Editing a minibinder against a group II intron maturase domain

The target is a group II intron maturase-specific domain-containing protein from Hyphomicrobiales, possibly just one domain of it. The binder is a helical miniprotein of 90 residues.

Target sequence: MPLTPRQRLRSIRQTIRSWRLGSTRNHWRLEELAKLIDPVVQGWLNYYGRFYRTECVNVLRHVNDALARWTRRKYKRLKGRKVASVYWLGRLAQRDPNLLYLWRVGIRPAAGR

Starting design: MVEEILEEILERIREVLGEEAKMVIENMYEAGENIEDEGERYMKIIDFAEQVLDQYAIDEDDPDREKAESIKELIEELRDILIAQKEAEQ

Here is the predicted structure of the unmutated complex.
């Protein structure tokens, strides 16, 4: 019997945390983060996409959460601005969805006003 | 029941977000504004709220982390109700 998808889904959030986007990698450019993130996210969607896509998409929103925190640590104008960081990232994803595989397949942060 | 849970979510959002709450609540309703199906409209509203609240819950030393997690639990409860209502439709 293969590893259960439930076991893999529980570990996804911990894997995202292990990337330390808001601390160790807060000086990285988004293109460098994409090289780290895209293969892993693509693998998760390929594995879960047939039977557990809705659950997988919901968990993958945590990638966007970590990226919003990364923007607050990288950009002075966003420091301490939780709502603004989500909206800034969402507008970037709308403007250029090909920057990340996640955004290209439609999993994007809220853009707000 | 749905409206009562949403009302509690909104009150707690005001407590956590303070002055930003009014704008966020307006954006929540705007996110669902053109959705005809009531259940899908509520789903969009609470999904928007959760994305903002996640930013308070992700920071381990944020003083509002536990309050944000509590609101997310209410959001999950409301989401479960909305999903069950949709499944009861044929």
């Amino acid at each position: 019997m293969p590893l259960t998808p439930r076991q893999r889904l529980r570990s996804i959030r911990q894997t995202i945390r292990s990337w330390r986007l808001g601390s160790t990698r807060n000086h990285w450019r988004l293109e460098e983060l994409a090289k780290l993130i895209d293969p892993v996210v693509q693998g998760w969607l390929n594995y879960y996409g047939r039977f557990y896509r809705t659950e997988c998409v919901n968990v993958l929103r945590h990638v966007n959460d970590a990226l919003a925190r990364w923007t607050r640590r990288k950009y002075k104008r966003l420091k301490g601005r939780k709502v603004a960081s989500v909206y800034w990232l969402g507008r970037l994803a709308q403007r250029d969805p090909n920057l990340l595989y996640l955004w290209r397949v439609g999993i994007r942060p809220a853009a707000g006003r | 029941m749905v409206e009562e849970i949403l009302e509690e979510i909104l009150e707690r959002i005001r407590e956590v977000l303070g002055e930003e709450a009014k704008m966020v609540i307006e954006n929540m309703y705007e996110a669902g504004e053109n959705i005809e199906d009531e259940g899908e409209r509520y789903m969009k509203i609470i999904d928007f709220a959760e994305q903002v609240l996640d930013q308070y819950a992700i920071d381990e030393d944020d003083p509002d982390r536990e309050k944000a997690e509590s609101i997310k639990e209410l959001i999950e409860e409301l989401r479960d109700i909305l999903i069950a209502q949709k499944e009861a439709e044929q």

Every structure and binding effect here comes from computation, with nothing measured at the bench.

The starting design meets the target mainly through its second and third helices. On helix 2, Glu20 and Val24 rest against the target's Val83, Asn27 hydrogen-bonds to its Tyr87, and Glu30 pairs with its Arg113. On helix 3, Phe48 and Gln51 meet the target loop at Ala110, Glu50 pairs with target Arg61, and Gln55, Tyr56 and Ile58 lie against the target's helices. In the following loop, Asp59 and Asp62 form salt bridges with basic target residues. Like charges also meet: binder Asp54 is near target Asp65, and binder Lys72 is near target Arg13.

Round 1. V24Y/Q51F/D59Y is predicted to diminish binding sharply compared with the start. Aromatic rings replace the valine beside target Val83, the glutamine bonded to the backbone of target Ala110, and the aspartate paired with target Arg69 and Arg72. The variant cannot be placed reliably on the target. Added bulk and lost polar contacts are both plausible causes, and the starting design stays.

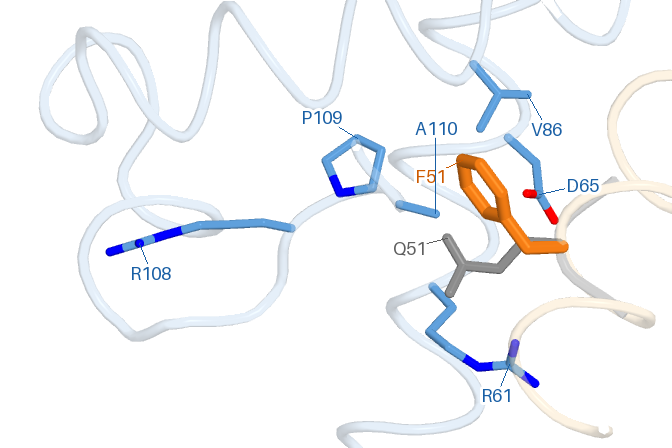
Q51F, overlaid on the earlier pose near target Arg61, Pro109 and Ala110, with the old side chain gray, the new one orange and target residues blue. Here and below, any dashes link polar atoms that lie close in one sampled model; the discussion ignores those that don't recur across predictions.

Round 2. E50L has a positive predicted effect. Glu50 on helix 3 forms a salt bridge with target Arg61, whereas the leucine has no lasting target contact, so the contacts alone do not explain the gain. Leucine may suit the helix or relieve crowding among the binder's acidic residues. This becomes the best design so far, and in it Arg61 pairs with binder Asp47.

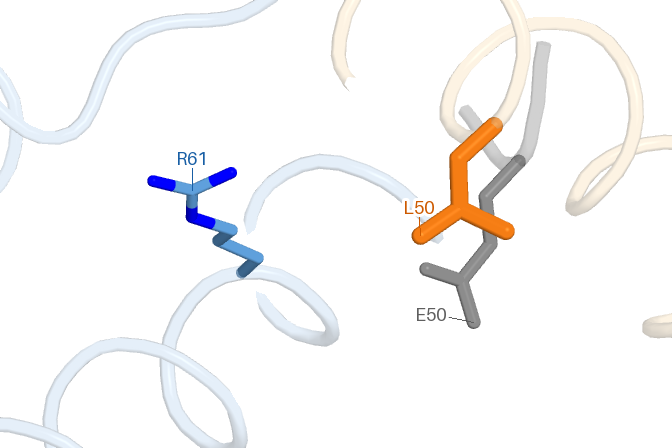
E50L beside target Arg61.

Round 3. With Y56W added, the design is expected to be a much weaker binder. Tyr56 on helix 3 lies against target Lys82, and the tryptophan version finds no dependable pose. Either ring can in principle cover a lysine's hydrocarbon stem, so the larger one may fit poorly in this particular background. The edit is dropped.

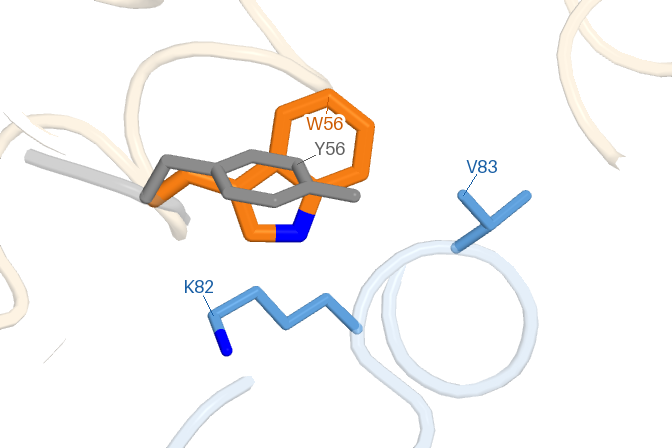
Y56W, overlaid on the earlier pose, with target Lys82 and Val83.

Round 4. F48D/Q51G/D59S is far inferior by the score. It removes the ring that touches target Tyr87, Ala110 and Ala111, the glutamine lying along target Pro109 and Ala110, and the charge paired with target Arg69. Glycine also tends to loosen a helix. No trustworthy pose emerges, and the blame cannot be divided among the edits.

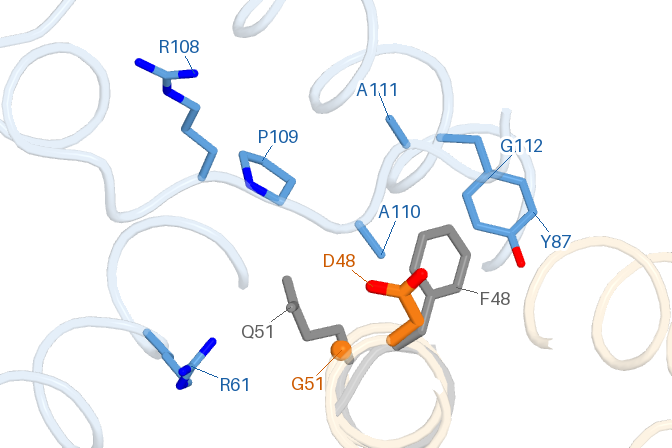
Q51G and F48D with target Tyr87 and the loop from Arg108 to Gly112.

Round 5. For Q51M alone, the predicted effect is strongly negative. Methionine has roughly glutamine's reach, but lacks the amide that hydrogen-bonds to the backbone of target Ala110. The variant's placement is uncertain, though the result suggests that this spot beside the target loop prefers a polar tip.

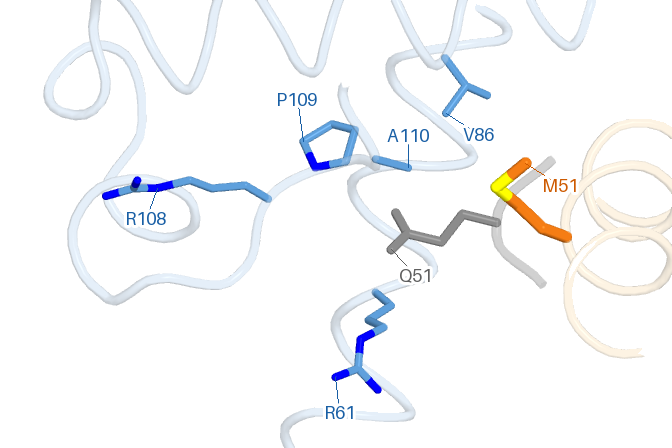
Q51M near target Arg61, Pro109 and Ala110.

Round 6. N27D/D47N/Q55A is predicted to diminish binding greatly. Binder Asp27 hydrogen-bonds to target Tyr87 and touches Arg113, but neutral Asn47 gives up the salt bridge to target Arg61. Gln55 bonds to target Arg72 and the Asp65 backbone, while alanine only grazes that site. The binder shifts, gaining backbone hydrogen bonds through Glu20 as Phe48 leaves the target loop. The new contacts apparently do not make up for the old.

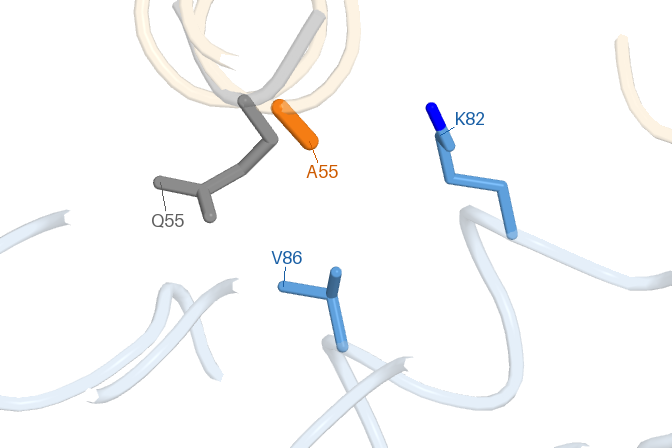
Q55A with target Lys82 and Val86, the old binder overlaid on the new pose.

Round 7. N27E is expected to give a far weaker binder. In the best design so far, Asn27 on helix 2 nestles against target Tyr87 and Gly112. Glutamate is longer and charged, and may be hard to accommodate there even with target Arg113 nearby. There is no reliable pose in which to check this.

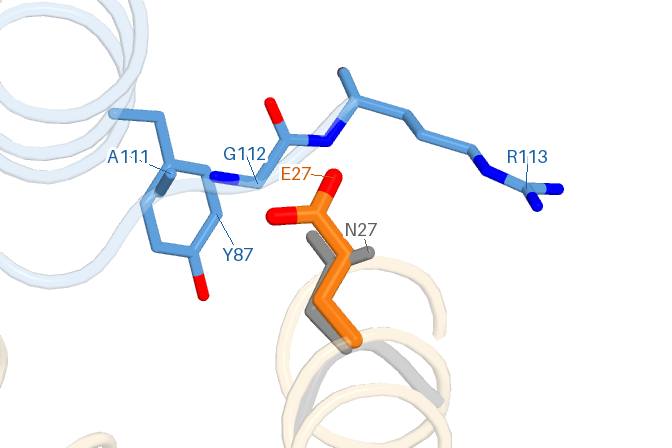
N27E, overlaid on the earlier pose, near target Tyr87, Gly112 and Arg113.

Round 8. D59E has a large negative predicted effect. Asp59, in the loop after helix 3, forms a salt bridge with target Arg69. Glutamate keeps the charge and adds just one methylene group, yet the binder no longer settles into a clear position. The reach of this acid probably matters along with its charge.

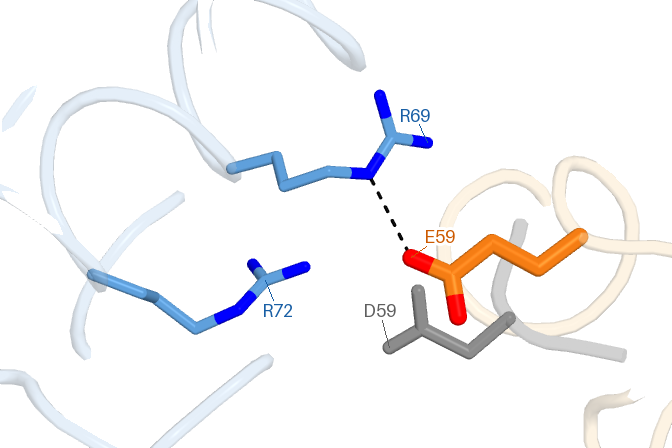
D59E with target Arg69 and Arg72.

Round 9. F48N/Q55R/D62E is much inferior to the best design so far by the score. The edits remove the ring against target Tyr87, swap the glutamine bonded to target Arg72 for a positive charge, and lengthen the acid paired with target Lys82. An arginine among those basic residues could be repelled, but the pose is unresolved and no single cause is isolated.

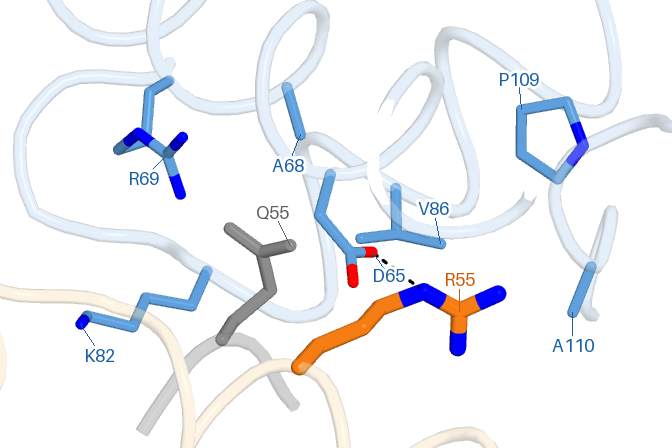
Q55R among target Asp65, Arg69, Lys82 and Val86.

Round 10. D47N/Q51S/Q55A is predicted to diminish binding by a wide margin. All three sit on helix 3, where the original residues make polar contacts with target Arg61, the Ala110 backbone and Arg72, respectively. Asparagine lacks the charge, while serine and alanine are probably too short to reach. The variant has no well-defined place on the target.

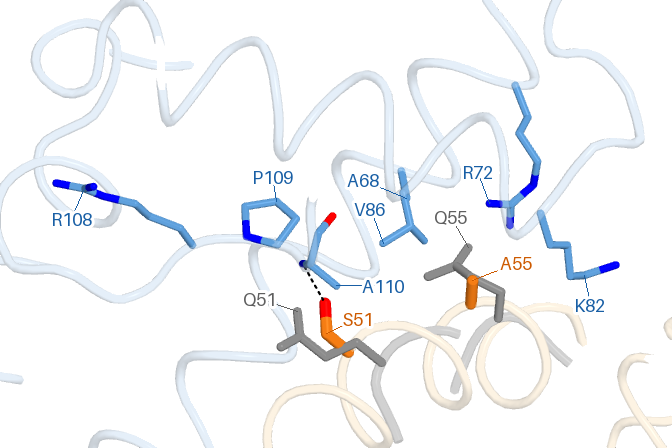
Q55A and Q51S with target Arg72, Val86, Pro109 and Ala110.

Round 11. The predicted effect of N27I/E30Q/Y56W is heavily negative. A branched hydrocarbon replaces the amide beside target Tyr87, the acid paired with target Arg113 turns neutral, and the ring on target Lys82 grows. No convincing pose results. Since Y56W alone does comparable harm in this background, the round says little about the other two edits.

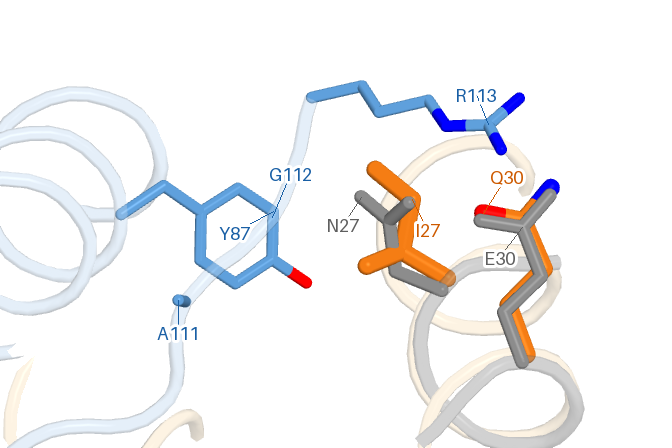
N27I and E30Q, overlaid on the earlier pose, near target Tyr87, Gly112 and Arg113.

Round 12. E20D/D54S/Y56W is predicted to boost binding greatly. Where Asp54 holds a negative charge against target Asp65, Ser54 offers a hydrogen bond. Asp20 still touches target Val83, and Trp56 lies on target Lys82. Elsewhere, binder Leu17, Met23 and Glu33 gain contacts with target Val83, Tyr87 and Arg113, respectively. Gln51 loses its contact with target Pro109 and its bond to the Ala110 backbone, so that bond is dispensable here. Relief of the charge repulsion is the likeliest explanation, though no variant isolates it. Tryptophan, harmful on its own, is accommodated in this company. All three edits join E50L in the best design so far.

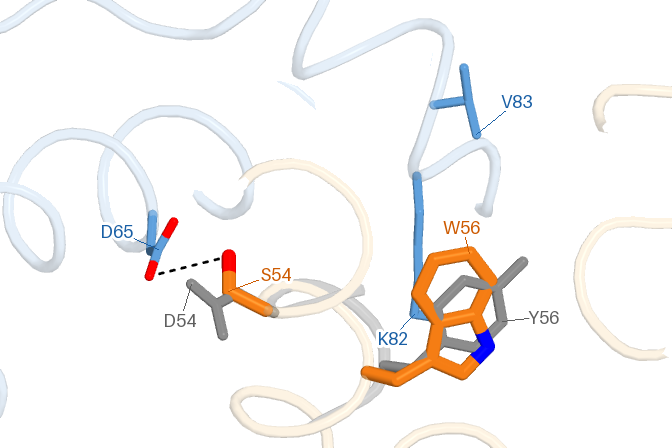
D54S and Y56W with target Asp65, Lys82 and Val83.

Round 13. D47Y is expected to make a much weaker binder. Asp47 on helix 3 forms a salt bridge with target Arg61, which a bulky, neutral tyrosine cannot reproduce. The variant cannot be positioned with confidence, suggesting that a small acid suits this spot.

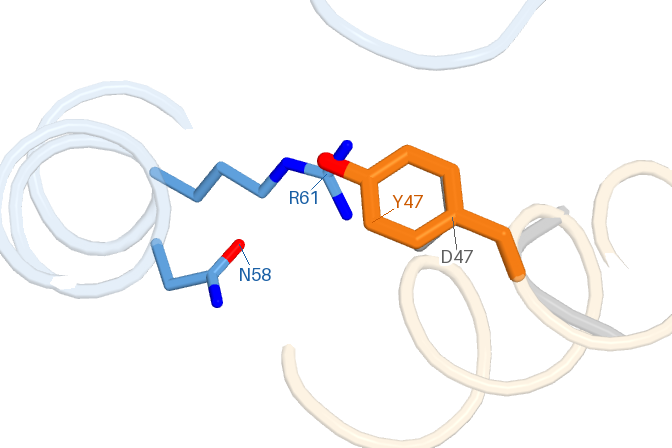
D47Y, overlaid on the earlier pose, beside target Asn58 and Arg61.

Round 14. By the score, D47Q/S54R/A57E is far inferior. The salt bridge to target Arg61 and the hydrogen bond to target Asp65 both disappear, and Glu57, like the alanine it replaces, finds no steady partner. Binder Asp20 gains backbone bonds to target Lys82 and Val83, but Asn27 lets go of target Tyr87. The longer side chains seem to offer nothing for the pairings they remove.

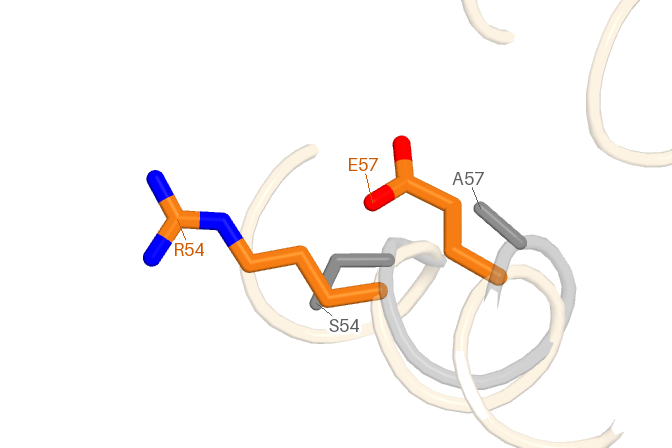
S54R and A57E, the old binder overlaid on the new pose, with no target residue near enough to draw.

Round 15. I58S has a strongly negative predicted effect. Ile58, near the end of helix 3, fits against target Asp65, Ala66 and Arg69, whereas serine merely brushes target His62. The binder moves, separating Leu17 from target Val83 and Asn27 from target Tyr87. Isoleucine's nonpolar bulk probably helps seat the binder on this otherwise charged surface.

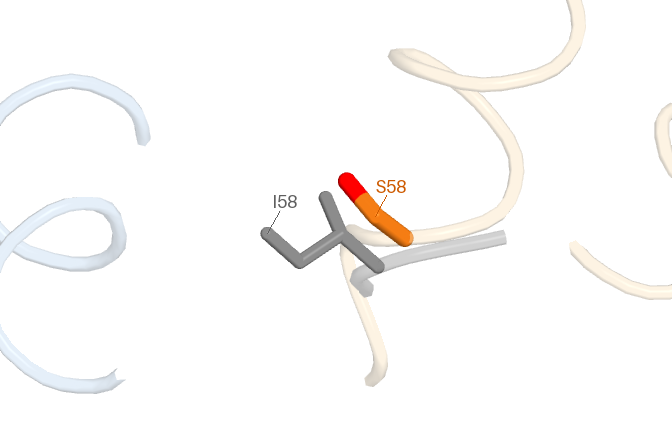
I58S, the old binder overlaid on the new pose, with no target residue in drawing range.

Round 16. M23E/L50Y/W56Y is predicted to diminish binding, plainly but less steeply than the preceding edits. Glu23 still touches target Tyr87, Tyr56 still touches target Lys82, and position 50 still has no steady partner. Gln51 regains its backbone bond, but binder Leu17, Glu33 and Phe48 lose contacts with target Val83, Arg113 and Ala111, respectively. Glutamate may be a poorer neighbor for a ring than methionine, although any of the edits could contribute.

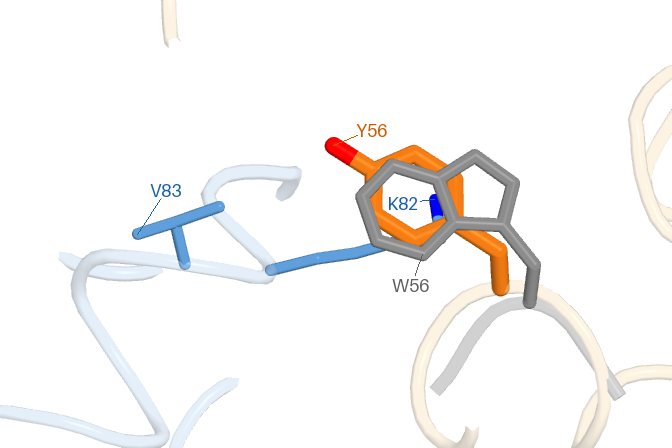
W56Y with target Lys82 and Val83.

Round 17. N27Y is expected to yield a far weaker binder. Tyrosine stays against target Tyr87 and Gly112 but loses asparagine's hydrogen bond to Tyr87. The binder slides, gaining backbone bonds at Asp20 while Glu33 and Asp47 lose their salt bridges to target Arg113 and Arg61. The ring seems too large for the existing arrangement.

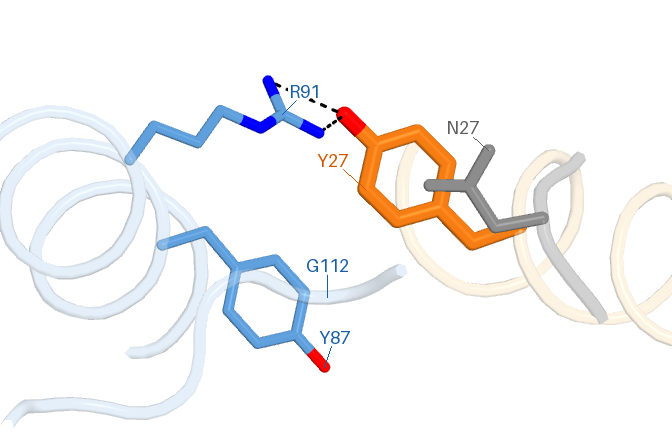
N27Y near target Tyr87, Arg91 and Gly112, the old binder overlaid on the new pose.

The best design overall comes from round 12 and carries E20D/E50L/D54S/Y56W. It is far superior to the start by the score, and its interface is predicted with confidence.

Final design: MVEEILEEILERIREVLGEDAKMVIENMYEAGENIEDEGERYMKIIDFALQVLSQWAIDEDDPDREKAESIKELIEELRDILIAQKEAEQ

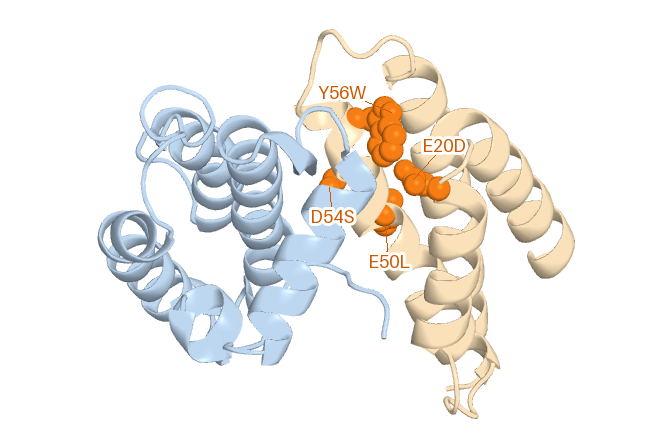
The whole final complex, with the target pale blue, the binder pale orange and the side chains that differ from the start as orange spheres.

Against this target, the predictions favor well-placed acids facing its basic residues: binder Asp47 at Arg61, Asp59 at Arg69, Arg72 and Lys82, Asp62 at Lys82, and Glu33 at Arg113. Opposite the target's acidic Asp65, they appear to prefer a small, neutral hydrogen-bond donor at position 54.

The favored binder also keeps a compact amide at 27 for target Tyr87, glutamines at 51 and 55, and nonpolar bulk at 58. Its Leu17 and Val24 cover target Val83, its Met23 and Phe48 meet target Tyr87, and a ring at 56 lies on target Lys82, with the choice of ring apparently depending on the other edits.

Single edits give the firmest evidence on what to avoid: glutamate or tyrosine at 27, tyrosine at 47, methionine at 51, serine at 58 and even a slightly longer acid at 59. The preferences at 48, 54 and 55 rest on combined edits and are less certain. New contacts around position 20 are no sign of better predicted binding when others are lost in exchange.